Client: A phenylalanine on a loop stands out at this site on a bacterial DUF1330 domain-containing protein. What does a nanobody need to fit around it?

The target is: MNQAKVFIVNSTSEADYKVYFVNFESDQKNHQLIAGGKLVKSKSEANVKVFMAKFSSDADIKIMRKNFPK

The starting nanobody is: EVQLVESGGGVVQPGGSLRLSCAASGFTFSSYSMSWVRQAPGKGPEWVSSIDGSGGITLYADSVKGRFTISRDNSKNTLYLQMNSLRPEDTALYYCARDYNSYSYDNFSVSSQGTLVTVSS

Backbone model:
């Protein structure tokens, strides 16, 4: 319902979602969970914490860079 | 059991052409975006080109745009790179990759031998 306020964490155990960047719109998966949101400076401001996955197979969210929060 | 096998590399003069192939097995080829990545001696991997699963949408690095053409034949499980107007700076070991993207260079794992392209006069 509310806009995603996203904080990037350094461990999968802290993350709500694992995120992988994709090059094509058709490769996106669950991207609406964070797309159009904002990056925040602290965990306390965040309503979503994400870990940037190394592999697409590990990702809960696949998103084009242009749609990733800023 | 995922296997990607590159071929078609060789030694060519500047201005020459080569066509690289990548034979894929062990997965549903048409379901995956594919990329070409190259690595010059002493340098990190450089993304070259990507194509979506259907082959309808392609992307190129600025350094190769207009000279290289990525394509795929999903009936043959094969990815291609047509390289024209080759330059010495294109000299590199070329790899194909599943799901590789232009934004995630850091964790590229080479799962194959690659195919060597040398552009030299």
């Amino acid at each position: 319902m509310n806009q995603a306020k996203v904080f990037i964490v350094n461990s999968t155990s802290e993350a709500d979602y694992k995120v992988y960047f994709v090059n094509f719109e058709s490769d996106q998966k669950n991207h609406q969970l964070i797309a159009g949101g904002k990056l925040v400076k602290s965990k306390s401001e965040a309503n979503v914490k994400v870990f940037m996955a190394k592999f697409s197979s590990d990702a809960d969210i696949k998103i084009m860079r242009k749609n990733f929060p800023k | 059991e995922v296997q990607l096998v590159e071929s078609g590399g060789g030694v060519v003069q500047p201005g020459g052409s080569l066509r690289l192939s990548c034979a894929a097995s062990g997965f549903t080829f048409s379901s995956y975006s594919m990329s070409w990545v190259r690595q010059a001696p002493g340098k990190g991997p450089e993304w070259v080109s990507s194509i979506d699963g259907s082959g309808g949408i392609t992307l190129y690095a600025d350094s190769v745009k207009g000279r290289f053409t990525i394509s795929r034949d999903n009936s043959k499980n094969t990815l291609y790179l047509q390289m024209n107007s080759l330059r010495p700076e294109d000299t590199a070991l070329y790899y194909c990759a599943r799901d590789y993207n232009s934004y995630s260079y850091d964790n590229f794992s080479v799962s194959s031998q690659g195919t060597l392209v040398t552009v030299s006069s």

Consultant: Everything I say about structures and binding comes from computation, with nothing measured. That phenylalanine is target F24. Numbering runs sequentially along each chain, without an antibody scheme. Every swap is in the binder, and each step is compared with the working design, meaning the best one so far.

Client: Is binding gained or reduced with D52W, in CDR2, the second binding loop?

Consultant: The starting design has no reliable placement on the target, so the contacts of D52 are unknown. Predicted binding is reduced. A small acid becomes a bulky aromatic, but the variant is not reliably placed either, so no contact explains the loss.

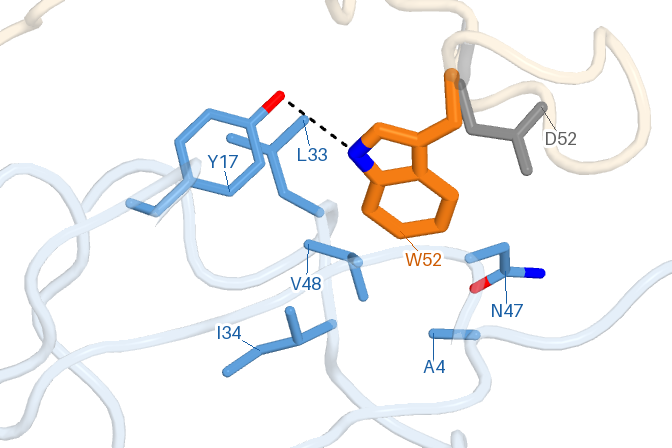
D52W, with the old binder laid onto the new pose, the old side chain gray, the new one orange, and target residues including Y17, L33 and I34 blue. Only one of the repeated predictions is pictured each time, with dashes for its possible hydrogen bonds; the discussion ignores those that don't recur across predictions.

Client: Would I regret ordering D99G+Y100L, two CDR3 swaps at residues with no known partners?

Consultant: Probably; binding is predicted to get worse, and the pose stays uncertain. Glycine removes a charge and may loosen the loop, while leucine replaces an aromatic ring, but their effects cannot be separated.

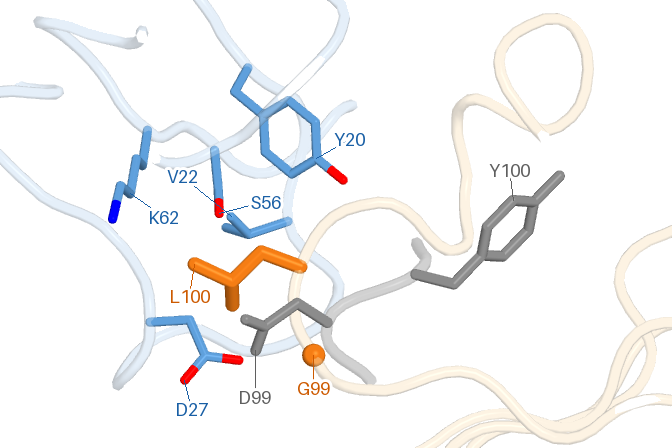
D99G+Y100L, with the old binder laid onto the new pose, beside target Y20, V22, D27, S56 and K62.

Client: S102T adds a methyl group to a CDR3 serine whose contacts are unknown. Which bin is it: stronger binder, weaker binder or no change?

Consultant: No change is predicted. Threonine keeps the hydroxyl, which may be why it is tolerated, though there is no dependable pose to check that against.

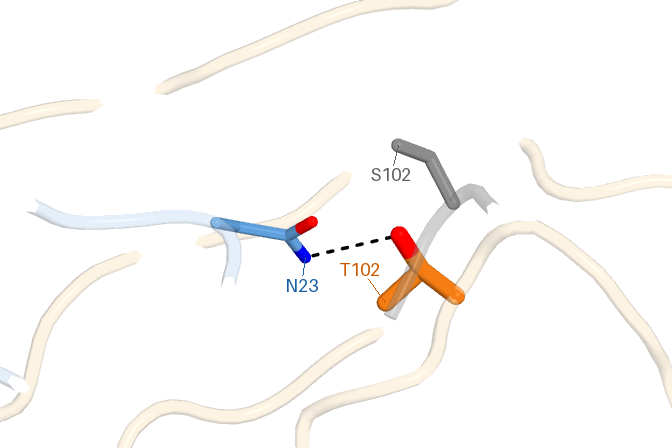
S102T beside target N23.

Client: Would S33F, at a CDR1 serine with no assigned partner, bind less well than the working design?

Consultant: Yes, less well, by the prediction. A small hydrogen-bonding side chain gives way to a large nonpolar ring, which might not fit, but the placement is too doubtful to show a cause.

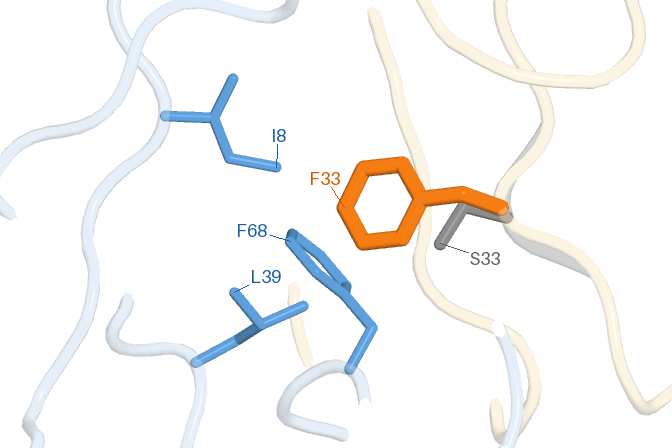
S33F, with the old binder laid onto the new pose, beside target I8, L39 and F68.

Client: Back in CDR3, still without known contacts, does D99G+Y103R gain binding or reduce it?

Consultant: It reduces computed binding. Losing an acid and adding arginine makes the loop more positive, but with no settled pose I cannot tell whether charge, shape or flexibility matters.

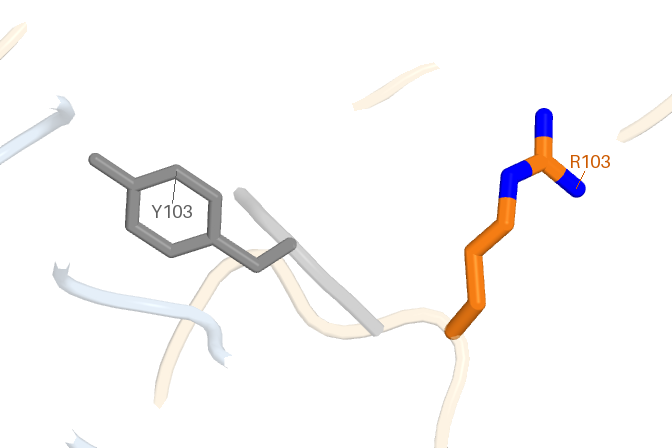
Y103R, with the old binder laid onto the new pose and no target residue near enough to draw.

Client: D52I+D99E changes two aspartates whose partners are unresolved. Is that an order I'd regret?

Consultant: Probably, since expected binding falls. Isoleucine makes position 52 nonpolar, and glutamate keeps the charge at 99 on a longer arm. The complex remains ill defined, and neither swap can be blamed alone.

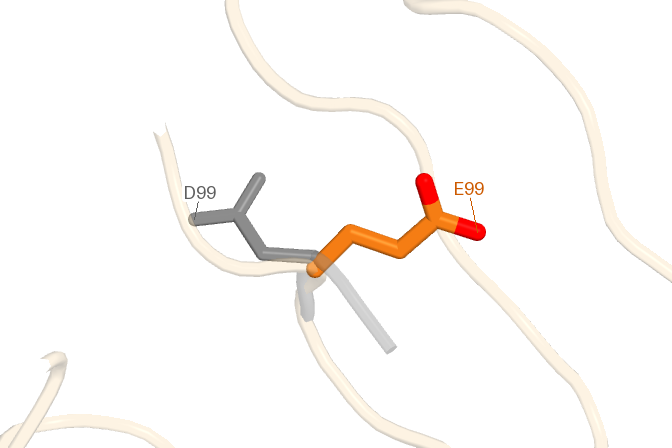
D99E, with the old binder laid onto the new pose and no target residue within drawing range.

Client: How would you sort S33V+D52L, again with no contacts to start from: stronger, weaker or unchanged?

Consultant: Weaker, as modelled. Two small polar residues become hydrophobic without producing a credible pose, which suggests that extra greasy surface on these loops is not enough.

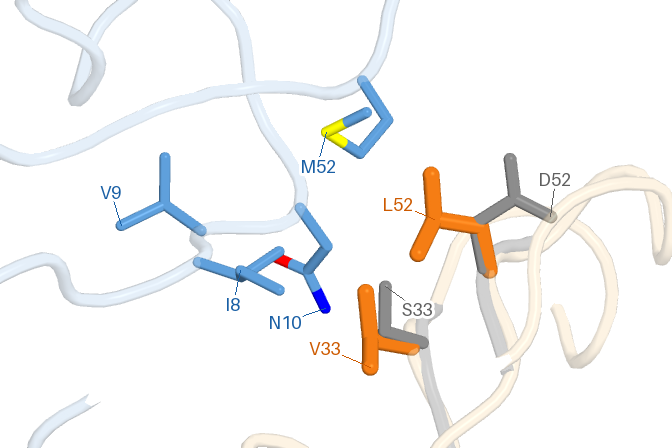
S33V+D52L, with the old binder laid onto the new pose, beside target I8, V9, N10 and M52.

Client: D99L+N101H replaces two polar CDR3 residues of unknown role. Would it bind less well?

Consultant: Yes, it is predicted to. Leucine cannot hydrogen-bond through its side chain, and histidine is bulkier than asparagine, but there are no trustworthy contacts to explain the result.

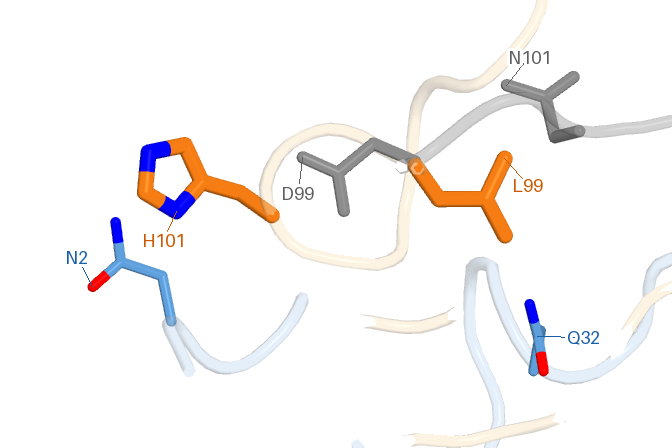
D99L+N101H, with the old binder laid onto the new pose, beside target N2 and Q32.

Client: Is binding gained or reduced with Y103T, where the tyrosine has no established partner?

Consultant: Neither; predicted binding is about the same, and the pose is still unclear. Losing the ring has no evident cost in this background. The starting sequence remains the working design.

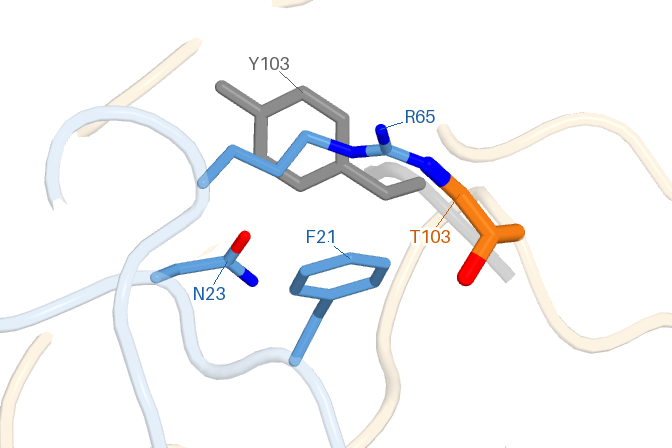
Y103T beside target F21, N23 and R65.

Client: Would I be sorry to order S102H+N107L, at two CDR3 residues with undetermined contacts?

Consultant: Not really; computed binding is essentially unchanged. A ring at 102 and a nonpolar side chain at 107 seem tolerated together, but they do not settle the pose and are not kept.

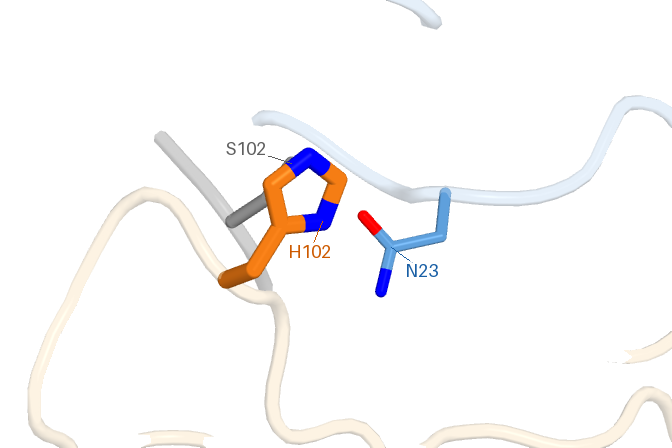
S102H beside target N23.

Client: Which bin takes S33N+N101P, with neither old residue reliably placed: stronger, weaker or no change?

Consultant: Weaker, the prediction says. Proline restricts the CDR3 backbone and asparagine enlarges position 33. Either could hurt, and the uncertain structure does not distinguish them.

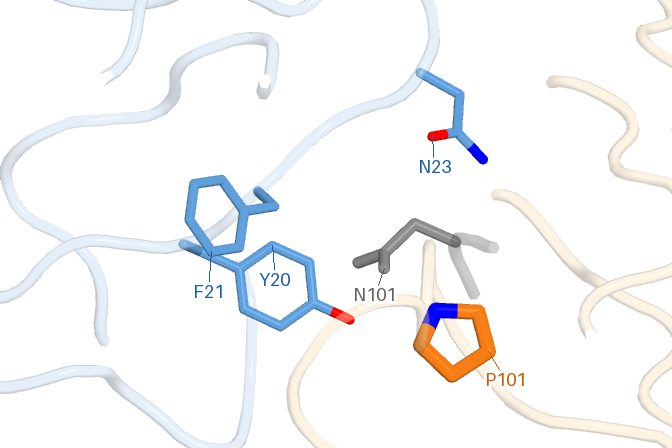
N101P beside target Y20, F21 and N23.

Client: G53R+Y100A alters CDR2 and CDR3, at residues with no known contacts. Would it bind less well than the working design?

Consultant: No, it is predicted to bind better, and it becomes the working design. There is now a credible pose, in which binder R53 forms a salt bridge with target D27 and hydrogen-bonds to the backbone of target S26. Binder A100 only grazes target N23.

Arginine's long, positive side chain plausibly anchors CDR2 to this helical stretch with its acidic residue. Removing the bulky tyrosine may also let CDR3 settle, so the credit belongs to the pair.

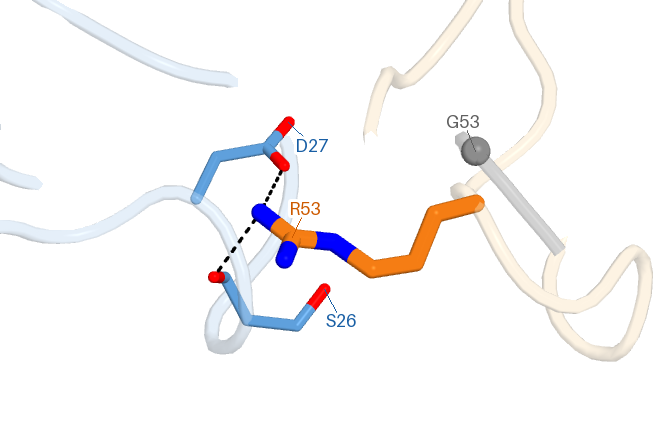
G53R beside target S26 and D27.

Client: In that pose, binder N101 hydrogen-bonds to target Y20 and the backbone of target F21. Is binding gained or reduced with N101T?

Consultant: Gained, by a large predicted margin, and the swap is carried forward. T101 rests against target Y20 in place of those hydrogen bonds. Elsewhere, the backbone of binder D99 gains a hydrogen bond to Y20, and binder Y103 comes to lie against target V22.

This swap stands alone, so it earns the credit. Threonine is compact and branched, with a methyl group suited to an aromatic neighbor, and it probably seats the loop better along the target strand. Giving up hydrogen bonds can pay when the surrounding fit improves.

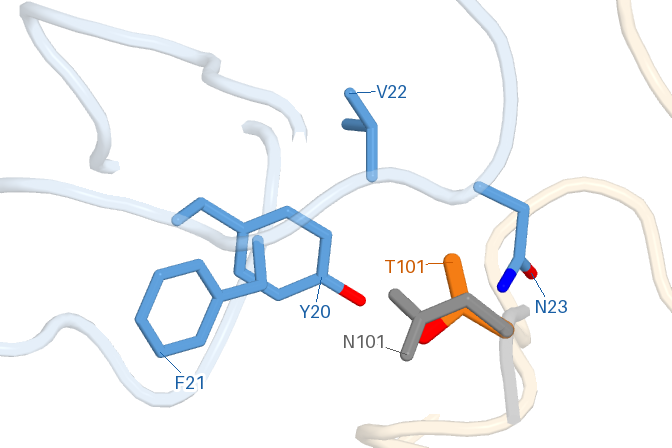
N101T beside target Y20, F21, V22 and N23.

Client: Binder Y103 now lies against target F21, V22, N23 and R65, and binder S104 against target Y20. Is Y103E+S104Y something I'd regret ordering?

Consultant: Probably; predicted binding gets far worse, so the working design stays. E103 keeps contact with target R65 and forms a salt bridge to it, but loses the tyrosine's other partners. Y104 finds no consistent contact.

The pose also shifts. Binder R53, T101 and N107 lose their packing against target S26, Y20 and F55, respectively. Binder S50 gains a hydrogen bond to target N23, and binder D99 meets target S56 but also comes near the like charge of target D27. I infer that the salt bridge cannot repay the lost fit, though either swap could drive the shift.

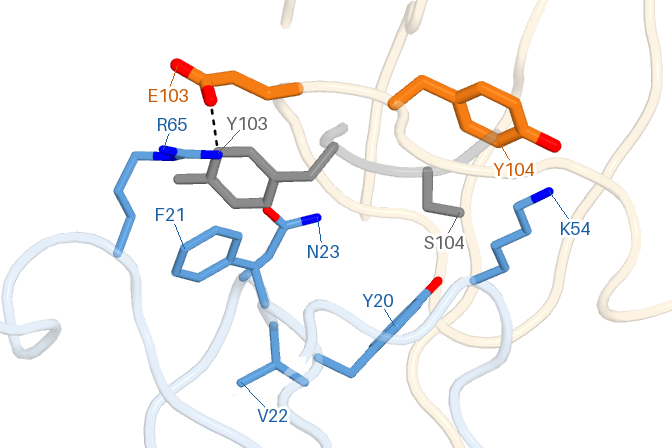
Y103E+S104Y beside target Y20, F21, V22, N23, K54 and R65.

Client: Binder A100 has no lasting contact, while S104 leans on target Y20. Sort A100V+S104T for me: stronger, weaker or no change?

Consultant: Stronger, as computed, and both swaps join the working design. V100 just brushes target Y20, while T104 both presses against it and hydrogen-bonds to it. Binder T101 gains a hydrogen bond to the backbone of target F21, and binder D99 and N107 gain packing against target S56 and K54, respectively.

Both new residues are small and branch close to the backbone, so they may firm up the loop without crowding Y20. T104 has the clearer contacts, but its share is not isolated.

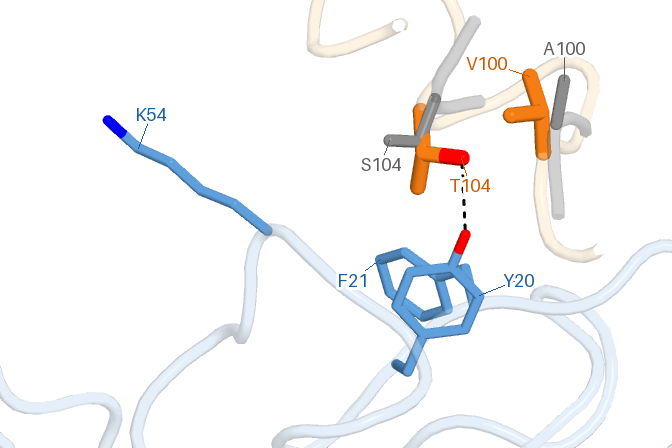
A100V+S104T beside target Y20, F21 and K54.

Client: Binder R53 holds target S26 and D27, and V100 skims target Y20. Would R53S+V100Y bind less well than the working design?

Consultant: Yes, far less well in the prediction, so it is dropped. S53 hardly reaches target S26, and the salt bridge and backbone hydrogen bond disappear. Y100 makes only glancing contact with target Y20 despite its size. Binder T101 loses its packing on Y20, and the backbone of binder S102 loses its hydrogen bond to target N23, although binder S50 gains one there.

Serine is probably too short to replace the arginine anchor, and tyrosine may disturb CDR3 as well.

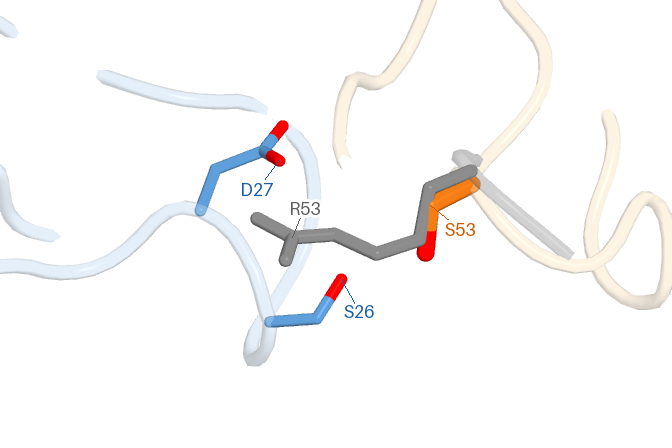
R53S beside target S26 and D27.

Client: Binder D99 touches and hydrogen-bonds to target S56, and its backbone bonds to target Y20. Binder T101 sits against Y20 and bonds to the backbone of target F21. Is binding gained or reduced with D99M+T101N?

Consultant: Predicted binding is greatly reduced, and the variant is not kept. It has no reliable pose, so I cannot name new contacts. Methionine is a poor substitute for aspartate's hydrogen bonding, and asparagine undoes a swap that was strongly favored alone. Both may contribute.

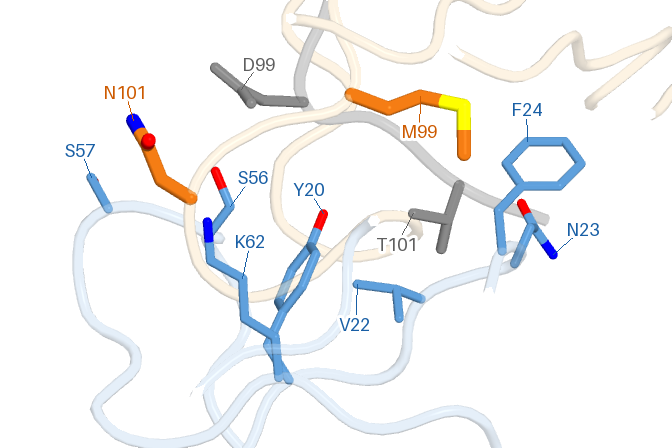
D99M+T101N, with the variant laid onto the earlier design's pose, beside target residues including Y20, V22, N23 and S56.

Client: Which design ranks best overall?

Consultant: The one carrying G53R+Y100V+N101T+S104T relative to the start. Its predicted binding is far better than the starting design's, with moderate confidence in the modelled interface.

Its sequence is: EVQLVESGGGVVQPGGSLRLSCAASGFTFSSYSMSWVRQAPGKGPEWVSSIDRSGGITLYADSVKGRFTISRDNSKNTLYLQMNSLRPEDTALYYCARDVTSYTYDNFSVSSQGTLVTVSS

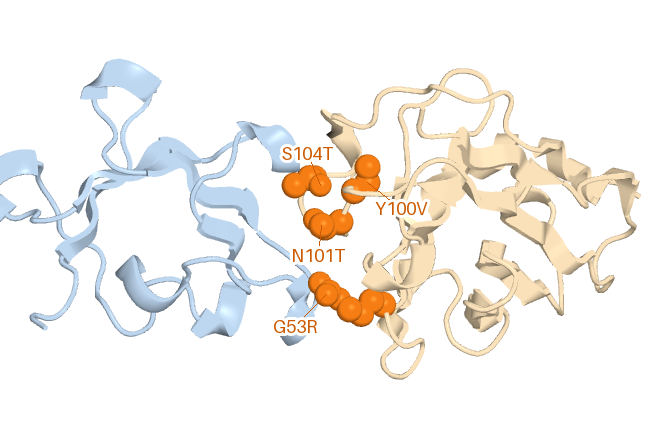
The whole final complex, with the target pale blue, the binder pale orange and side chains that differ from the start as orange spheres.

Client: So what does this target want from a binder?

Consultant: The predictions favor a cradle for target F24, made of binder S33, S50, D52, I57 and L59, which mixes small polar side chains with aliphatic ones. S33 also hydrogen-bonds to target D27. Beside the cradle, they favor a long, positive residue at 53, with arginine reaching target S26 and D27.

In CDR3 they favor compact side chains around target Y20: threonine at 101, which has the clearest evidence, and valine at 100 together with threonine at 104. Binder D99 hydrogen-bonds to target Y20 and S56, binder S102 to target N23, and binder N107 rests against target K54. The ring of binder Y103 covers target F21, V22 and R65. The neutral results at 102, 103 and 107 come from designs with uncertain poses, so they may not transfer to this interface.

The predictions argue against bulky aromatics at 33 or 52, each unfavorable alone in the starting design. Every variant replacing D99 also fares worse, though always with a second swap. With that same caveat, avoid tyrosine at 100 or 104, shortening R53, and trading the broad contact of Y103 for a salt bridge.